Designing a minibinder against a Bacillaceae Knr4/Smi1-like protein

The binder covers a surface made largely of loops and strands on a Knr4/Smi1-like domain-containing protein from Bacillaceae, where exposed aromatic and aliphatic side chains lie among several acidic ones. The binder has 72 residues and meets this surface with its second and third helices and a C-terminal loop. All structures and binding outcomes here come from computational prediction, and none has been measured in an experiment.

Target sequence: MSKPSIANVLSGLKNRLGDTNSLTIQSSDGHLFDMSFKFNAPIDEDVLNTYESLPEDYKNFLRLHNGTEFFSWEYGTLFAVHSLEEAVSILEKVKTGDYVPMEYKDDWFPIGYVQDIGGLYIDLSSDKNHLILMGIPVYDLLCDFPAWLDRMIRVNGEMYWEWASKEL

Starting binder: MFEEFRRAFLEFRRNFGKATLQEIIYFRIYMRDFIKDHKKDLTPEELREAYDSKKWVTDEGKKRDPLFQNYP

Computed backbone of the complex, before any changes:
């Protein structure tokens, strides 16, 4: 019935992290990794009021944290949600053609990235607001932001969409 | 197989100052795919070196463009 709310997803994660904003995970090949998280301060509501077209779920994330780094380890951060300021900067670069040549649609709004894959976008052209992963290849993740974030936290940052292509 | 990776990285690093953003991005994709395809065949030392090399390219890419992680 109900989709996971952003607040509940983040609360569940934060309960696992404790005071250090970190946890140890075991990868599918048995190795242990110490992962940390960075939660930025909430966005100023006055800023959000100028972005009426953005999905409410995404805005609710920003009201809690204006950007977050998820599963950071020695060699990088597995995925991140940008601050709104970073997101707008990326959008301007894509619109001006400074971006690496990739297929881009005008209604895709950048919200973050997945390490070594590419930028994460919300497709604003549909009420479904599916996430698009702008990599090589481009992937429609077939879910909205709260559902994607919930899944990513449950799989400890694994690229679960590749599991289907390998016929798991 | 790892010697080819090491040689490719050292050559790329030597020429990094002349590399375009697109060349840097495609080289990072090469390194990612090499690690993914060969992870179980590399010694722990080789795997560490591969990760160190990829991190170097990522860090240098971010110095050129702070939004480097948003490119493929």
């Amino acid at each position: 019935m109900s989709k996971p709310s952003i607040a509940n997803v983040l609360s569940g994660l934060k309960n696992r992290l404790g005071d250090t904003n970190s946890l140890t995970i075991q990868s599918s090949d048995g190795h242990l990794f110490d992962m940390s998280f960075k939660f930025n301060a909430p966005i100023d509501e006055d800023v959000l009021n100028t972005y009426e077209s953005l999905p409410e779920d995404y805005k609710n994330f920003l009201r809690l944290h204006n950007g977050t780094e998820f599963f950071s380890w020695e060699y990088g951060t597995l995925f991140a949600v940008h601050s709104l300021e970073e997101a707008v900067s990326i959008l301007e670069k894509v619109k001006t053609g400074d971006y690496v040549p990739m297929e881009y649609k005008d209604d895709w709004f950048p919200i973050g990235y997945v390490q070594d894959i590419g930028g994460l976008y919300i497709d604003l052209s549909s009420d479904k607001n599916h996430l698009i992963l702008m990599g090589i290849p481009v992937y429609d993740l077939l879910c909205d932001f709260p559902a994607w974030l919930d899944r990513m936290i449950r799989v400890n940052g694994e690229m679960y969409w590749e599991w289907a292509s390998k016929e798991l | 197989m790892f010697e080819e990776f090491r040689r490719a990285f050292l050559e790329f690093r030597r020429n990094f100052g002349k590399a375009t953003l697109q060349e840097i991005i495609y080289f990072r994709i090469y390194m990612r795919d090499f690690i993914k395809d060969h992870k179980k065949d590399l010694t722990p030392e080789e795997l560490r070196e591969a990760y160190d090399s990829k991190k170097w390219v990522t860090d240098e890419g971010k110095k050129r463009d702070p939004l480097f992680q948003n490119y493929p």

Each round makes two substitutions in the working design, the best binder so far, and they carry forward only if they improve it.

1. R28→M and K39→L remove two positive charges from helix 2, where R28 grazes target D116 and K39 forms a salt bridge with target D29. The predicted binding call is a large loss. The variant has no reliable placement, so its contacts cannot be read, but losing charges that face acidic residues is a plausible cause.

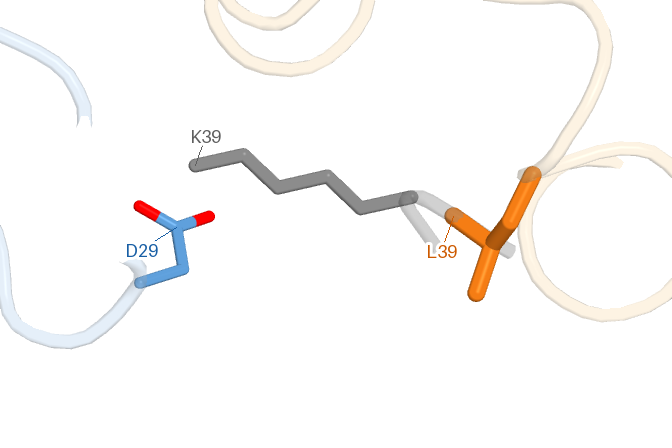
K39→L near target D29, overlaid on the earlier pose, with the old side chain gray, the new one orange and target residues blue. Throughout, dashed lines are the polar contacts of just the one model drawn; the discussion ignores those that don't recur across predictions.

2. K39→T comes with N70→F. K39 pairs with target D29, while N70, in the loop, hydrogen-bonds to target H82 and the backbones of target G112 and G119. The pair is predicted to be strongly unfavorable for binding. No convincing complex emerges. Threonine lacks the charge and phenylalanine the hydrogen-bonding amide, so either could be responsible.

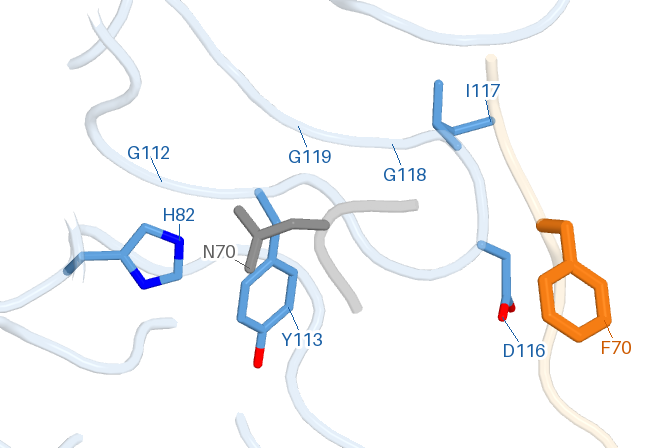
N70→F, overlaid on the earlier pose, among target H82, G112 and G119.

3. I29→W enlarges a helix 2 residue resting on target I136, and Q69→I replaces a loop residue lying against target Y113. If you make these substitutions, predicted binding goes down. Both new side chains keep their partners, but binder Y26 leaves target I136 and binder N70 loses its bond to target G112. The new shapes may displace their neighbors.

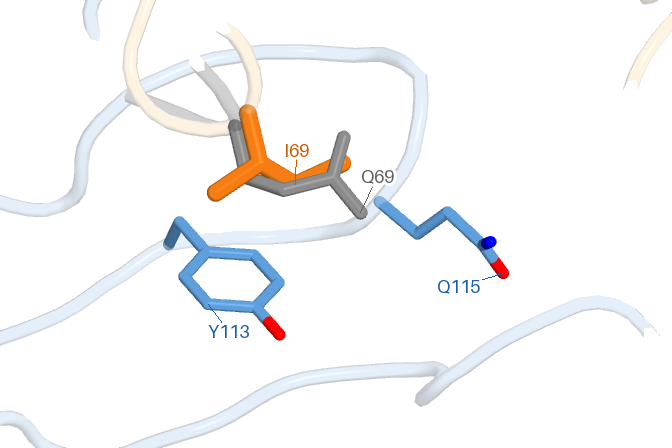
Q69→I beside target Y113 and Q115.

4. Q69→W and Y71→M alter the loop, where Q69 touches target Y113 and Y71 spans target Y99 and V100. Assuming the binder acquires both, the complex is expected to be less stable. W69 keeps its partner, but M71 reaches only target Y99. Binder D65 gains a hydrogen bond to that tyrosine, while binder N70 loses its bond to target G112. Methionine may cover this patch less well than a ring.

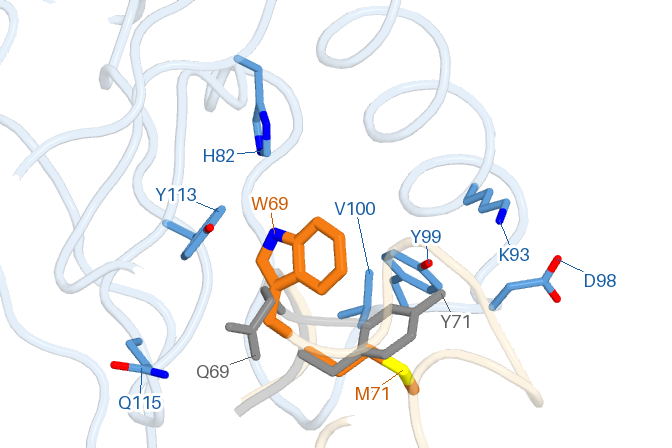
Y71→M and Q69→W with target Y99, V100 and Y113.

5. D52→I accompanies Q69→Y. D52, on helix 3, hydrogen-bonds to target Y75 while sitting near the like charge of target E74, and Q69 contacts target Y113. Under this variant, the modelled interaction is strongly disfavored. The binder finds no dependable position. Isoleucine removes the charge repulsion but also the hydrogen bond, which may matter more, although Y69 could share the blame.

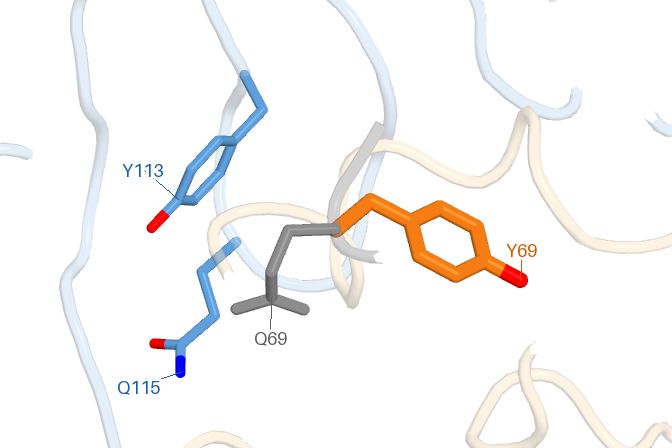
Q69→Y, overlaid on the earlier pose, beside target Y113 and Q115.

6. Q22→M and T58→V make two helical positions nonpolar. Q22 skims target P101, and T58 has no lasting target contact. The variant is predicted to bind more tightly than the working design, and both substitutions carry forward. M22 settles against target V100, while V58 only brushes target D116. Added hydrophobic contact is a likely reason, though this round cannot separate the two changes.

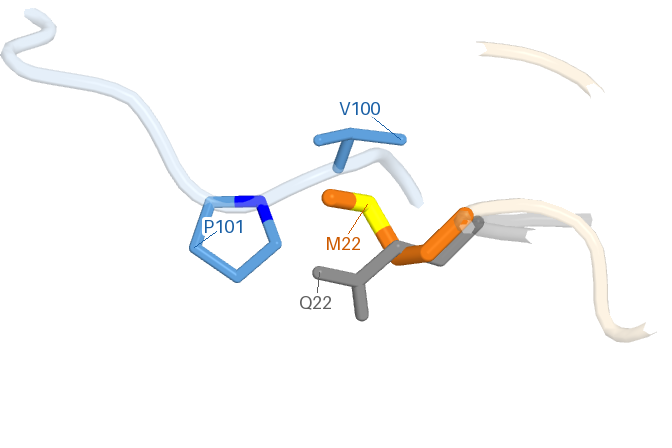
Q22→M beside target V100 and P101.

7. R28→P and D52→L replace the arginine now lying against target D116 and the aspartate bonded to target Y75. The computed binding call is a large loss. There is no trustworthy pose to inspect, but proline probably disturbs helix 2, and leucine cannot supply the hydrogen bond.

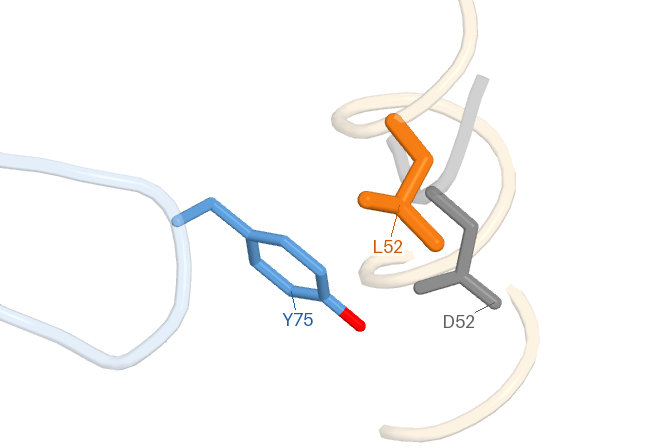
D52→L beside target Y75.

8. Y26→A and Y30→K remove two rings from helix 2. Y26 leans on target I136, whereas Y30 has no consistent partner on the target. Together they are predicted to be unfavorable for binding. Neither new residue holds a target contact, and binder K39 loses its salt bridge to target D29. Alanine is probably too short to replace the tyrosine's packing.

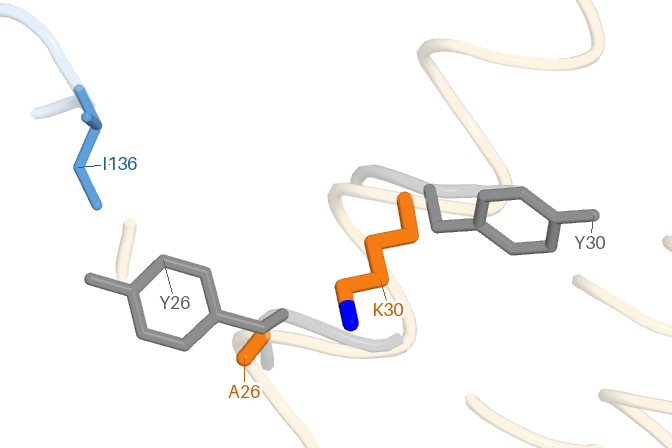
Y26→A and Y30→K with target I136.

9. R28→H and K39→N change the basic residues that meet target D116 and D29, respectively. If you make both, modelled binding goes down. H28 hydrogen-bonds to target D116, but N39 hardly reaches target D29. Binder K54 also loses packing against target D116, and binder N70 its bond to target G112. Neutral polar groups appear to be poor replacements for these charges.

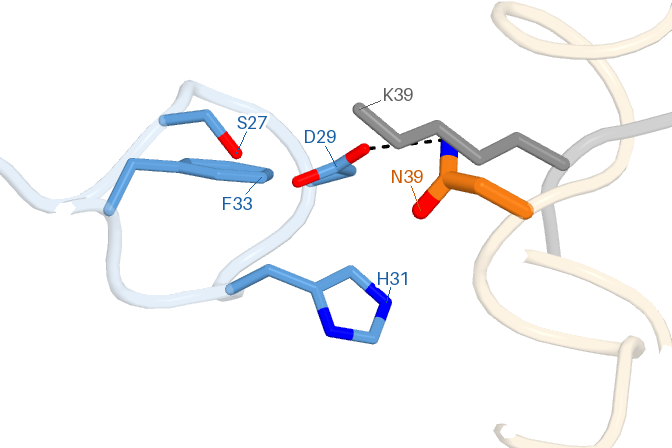
K39→N near target S27, D29, H31 and F33.

10. V58→T restores the original threonine at a position that brushes target D116, and L67→F changes a loop residue nestled against target I90 and K93. With both, the complex is expected to be about as stable as before, so neither is kept. T58 remains marginal, and F67 lies against target E86, S89 and I90, apparently trading one contact patch for another. Unless the two effects cancel, this points to M22 as the useful change in round 6.

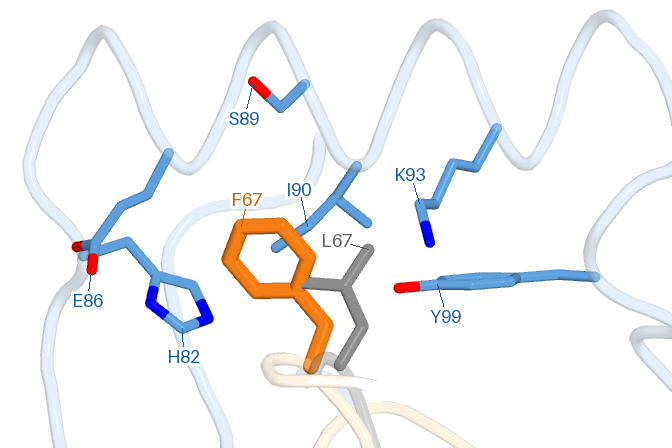
L67→F among target E86, S89, I90 and K93.

11. R28→Y and D52→N replace residues that contact target D116 and Y75, respectively. Under this variant, the predicted interaction is strongly disfavored. Y28 hydrogen-bonds to target D116, but N52 keeps only a glancing contact with target Y75. Binder R32 and K54 lose packing against target I117 and D116, respectively. Since asparagine nearly matches aspartate in size, the carboxylate itself may matter, though the lost arginine could also explain the result.

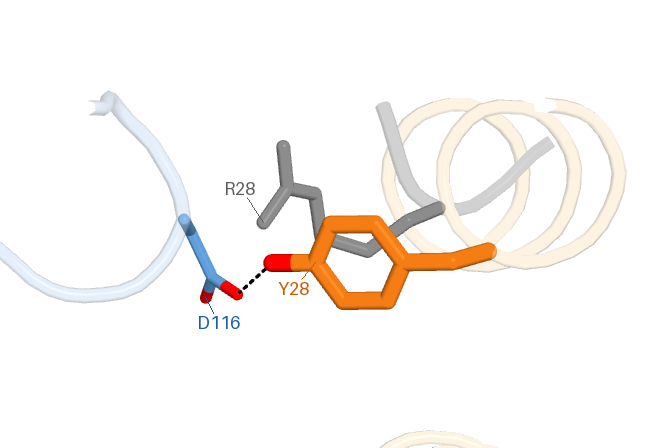
R28→Y beside target D116.

12. K36→R changes the helix 2 lysine paired with target E162, and L67→D replaces the leucine against target I90 and K93. The variant is computed to bind more tightly than the working design, and both substitutions carry forward. R36 keeps the salt bridge, while D67 forms another with target K93 and touches target Y99. Binder I29 regains contact with target I136, although binder N70 loses its bond to target G112. Better charge pairing is a reasonable explanation, with neither change tested alone.

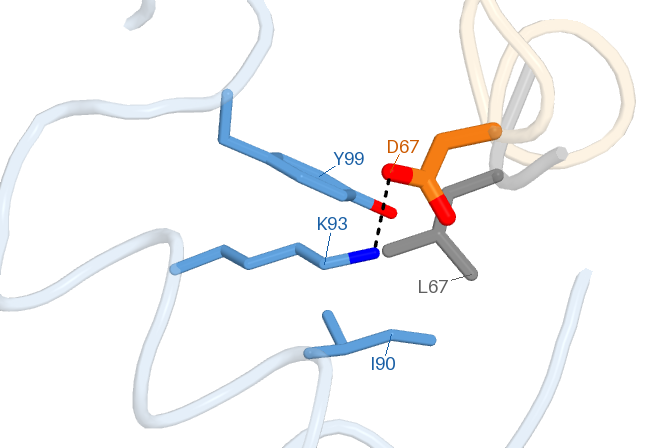
L67→D with target I90, K93 and Y99.

13. D67→F and N70→L make the loop more hydrophobic. D67 contacts target K93 and Y99, and N70 shares a backbone hydrogen bond with target G119. The predicted binding call is a large loss. The binder shifts, putting F67 on target Y99 and P101 and L70 on target I90. A few contacts form elsewhere, but binder R28, I29 and Q69 lose their packing. The two polar residues may help hold the loop in register.

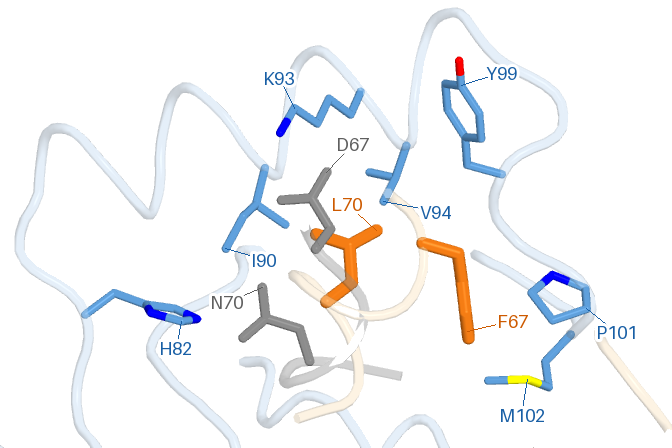
N70→L and D67→F among target I90, K93, Y99 and P101.

14. K54→H on helix 3 and D67→W in the loop replace the salt-bridge partners of target D116 and K93. The pair is modelled as unfavorable for binding. H54 hydrogen-bonds to target D116, and W67 spreads over target H82, E86, S89 and I90. Binder D65 takes over target K93, but binder R36 loses its salt bridge and binder M22 and I29 lose packing. The new contacts seemingly fail to repay these losses.

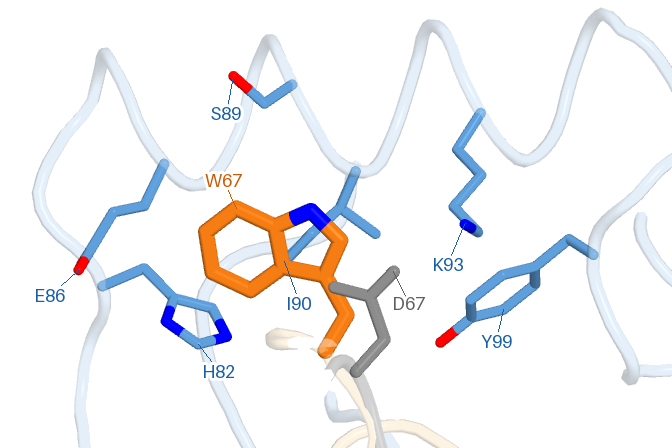
D67→W among target H82, E86, S89, I90 and K93.

15. R28→Y and K54→E replace two residues that both now form salt bridges with target D116. If you make these substitutions, predicted binding goes down sharply. Y28 has no stable contact, and E54 puts a negative charge beside target D116. The binder moves, bringing its K39 to that aspartate and pulling its M22, Y26 and I29 off their hydrophobic partners. Turning attraction into repulsion probably contributes.

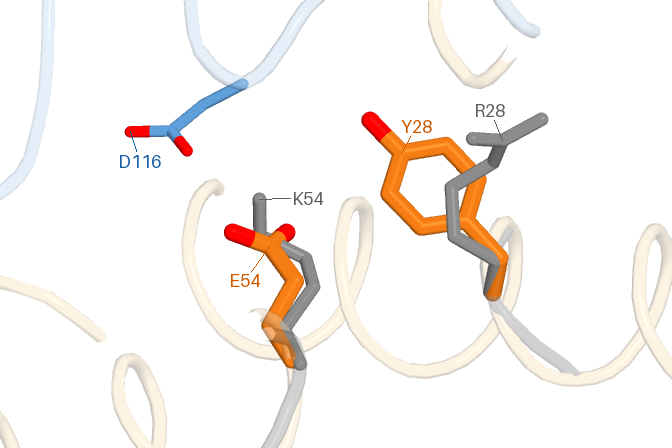
K54→E and R28→Y around target D116, with the old binder overlaid on the new pose.

16. D67→W and Q69→Y put rings where D67 meets target K93 and Y99 and Q69 meets target Y113. Assuming the binder acquires both, the complex is expected to be much less stable. W67 lies on target E86, I90 and K93, Y69 stays on target Y113, and binder D65 pairs with target K93. These contacts do not explain so large a drop.

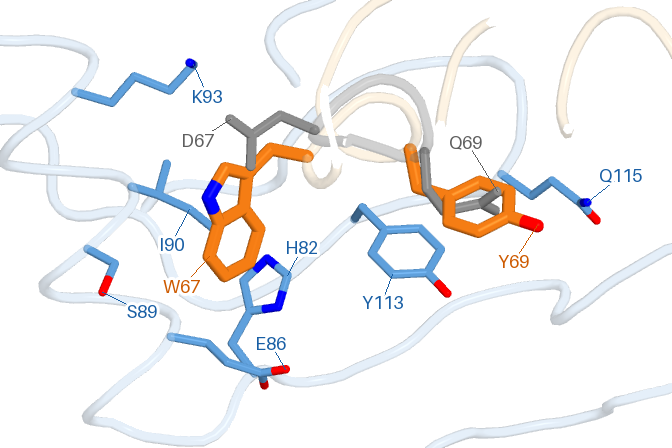
D67→W and Q69→Y with target E86, I90, K93 and Y113.

17. R32→M comes with Q69→E. R32, on helix 2, lies across target D116 and I117 and hydrogen-bonds to the former's backbone, while Q69 rests on target Y113. Under this variant, the computed interaction is disfavored. M32 keeps the packing without the hydrogen bond, and E69 stays on target Y113 but brings its charge near target D116. Binder M22, I29 and D67 also lose packing. Both changes probably make the binder a poorer match for this acidic site.

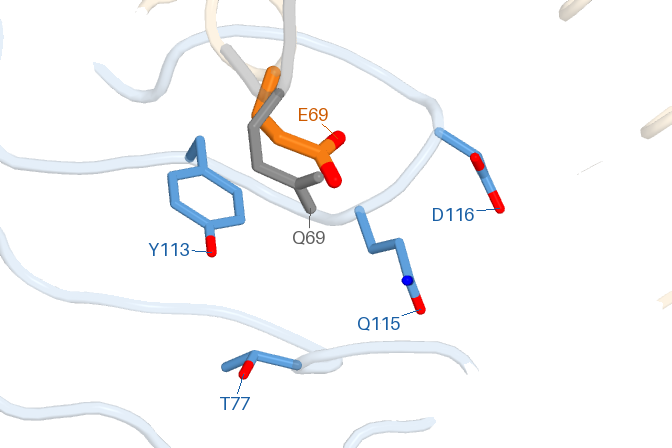
Q69→E near target Y113, Q115 and D116.

The best design is the one from round 12, carrying Q22→M, K36→R, T58→V and L67→D. Its predicted binding is far better than that of the starting binder, and its interface is modelled with confidence.

Final binder: MFEEFRRAFLEFRRNFGKATLMEIIYFRIYMRDFIRDHKKDLTPEELREAYDSKKWVVDEGKKRDPDFQNYP

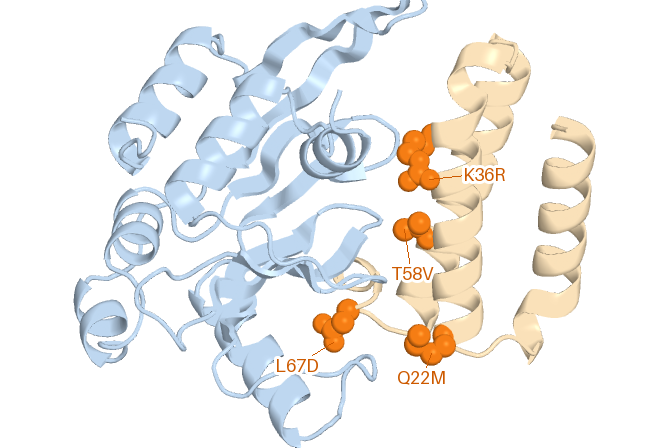
The final complex, with the target pale blue, the binder pale orange and side chains that differ from the start as orange spheres.

Because substitutions come in pairs, preferences at single positions are inferences. The predictions favor basic binder residues facing the target's acids: R28, R32 and K54 around target D116, and R36 opposite target E162. They also favor hydrophobic cover, with binder M22 near target V100 and P101 and binder Y26 and I29 on target I136. Binder Y51, D52 and K55 gather around target Y75, where a hydrogen-bonding aspartate appears worth keeping despite nearby target E74.

In the binder's loop, the favored arrangement has acidic D67 facing target K93, amide-bearing Q69 and N70 beside target Y113 and G119, aromatic Y71 across target Y99 and V100, and P72 against target M102, G135 and I136. The predictions argue against removing positive charge from helix 2 or putting proline in it, adding acids near target D116, and trading the polar residues at binder positions 52, 67, 69 and 70 for bulky hydrophobic ones.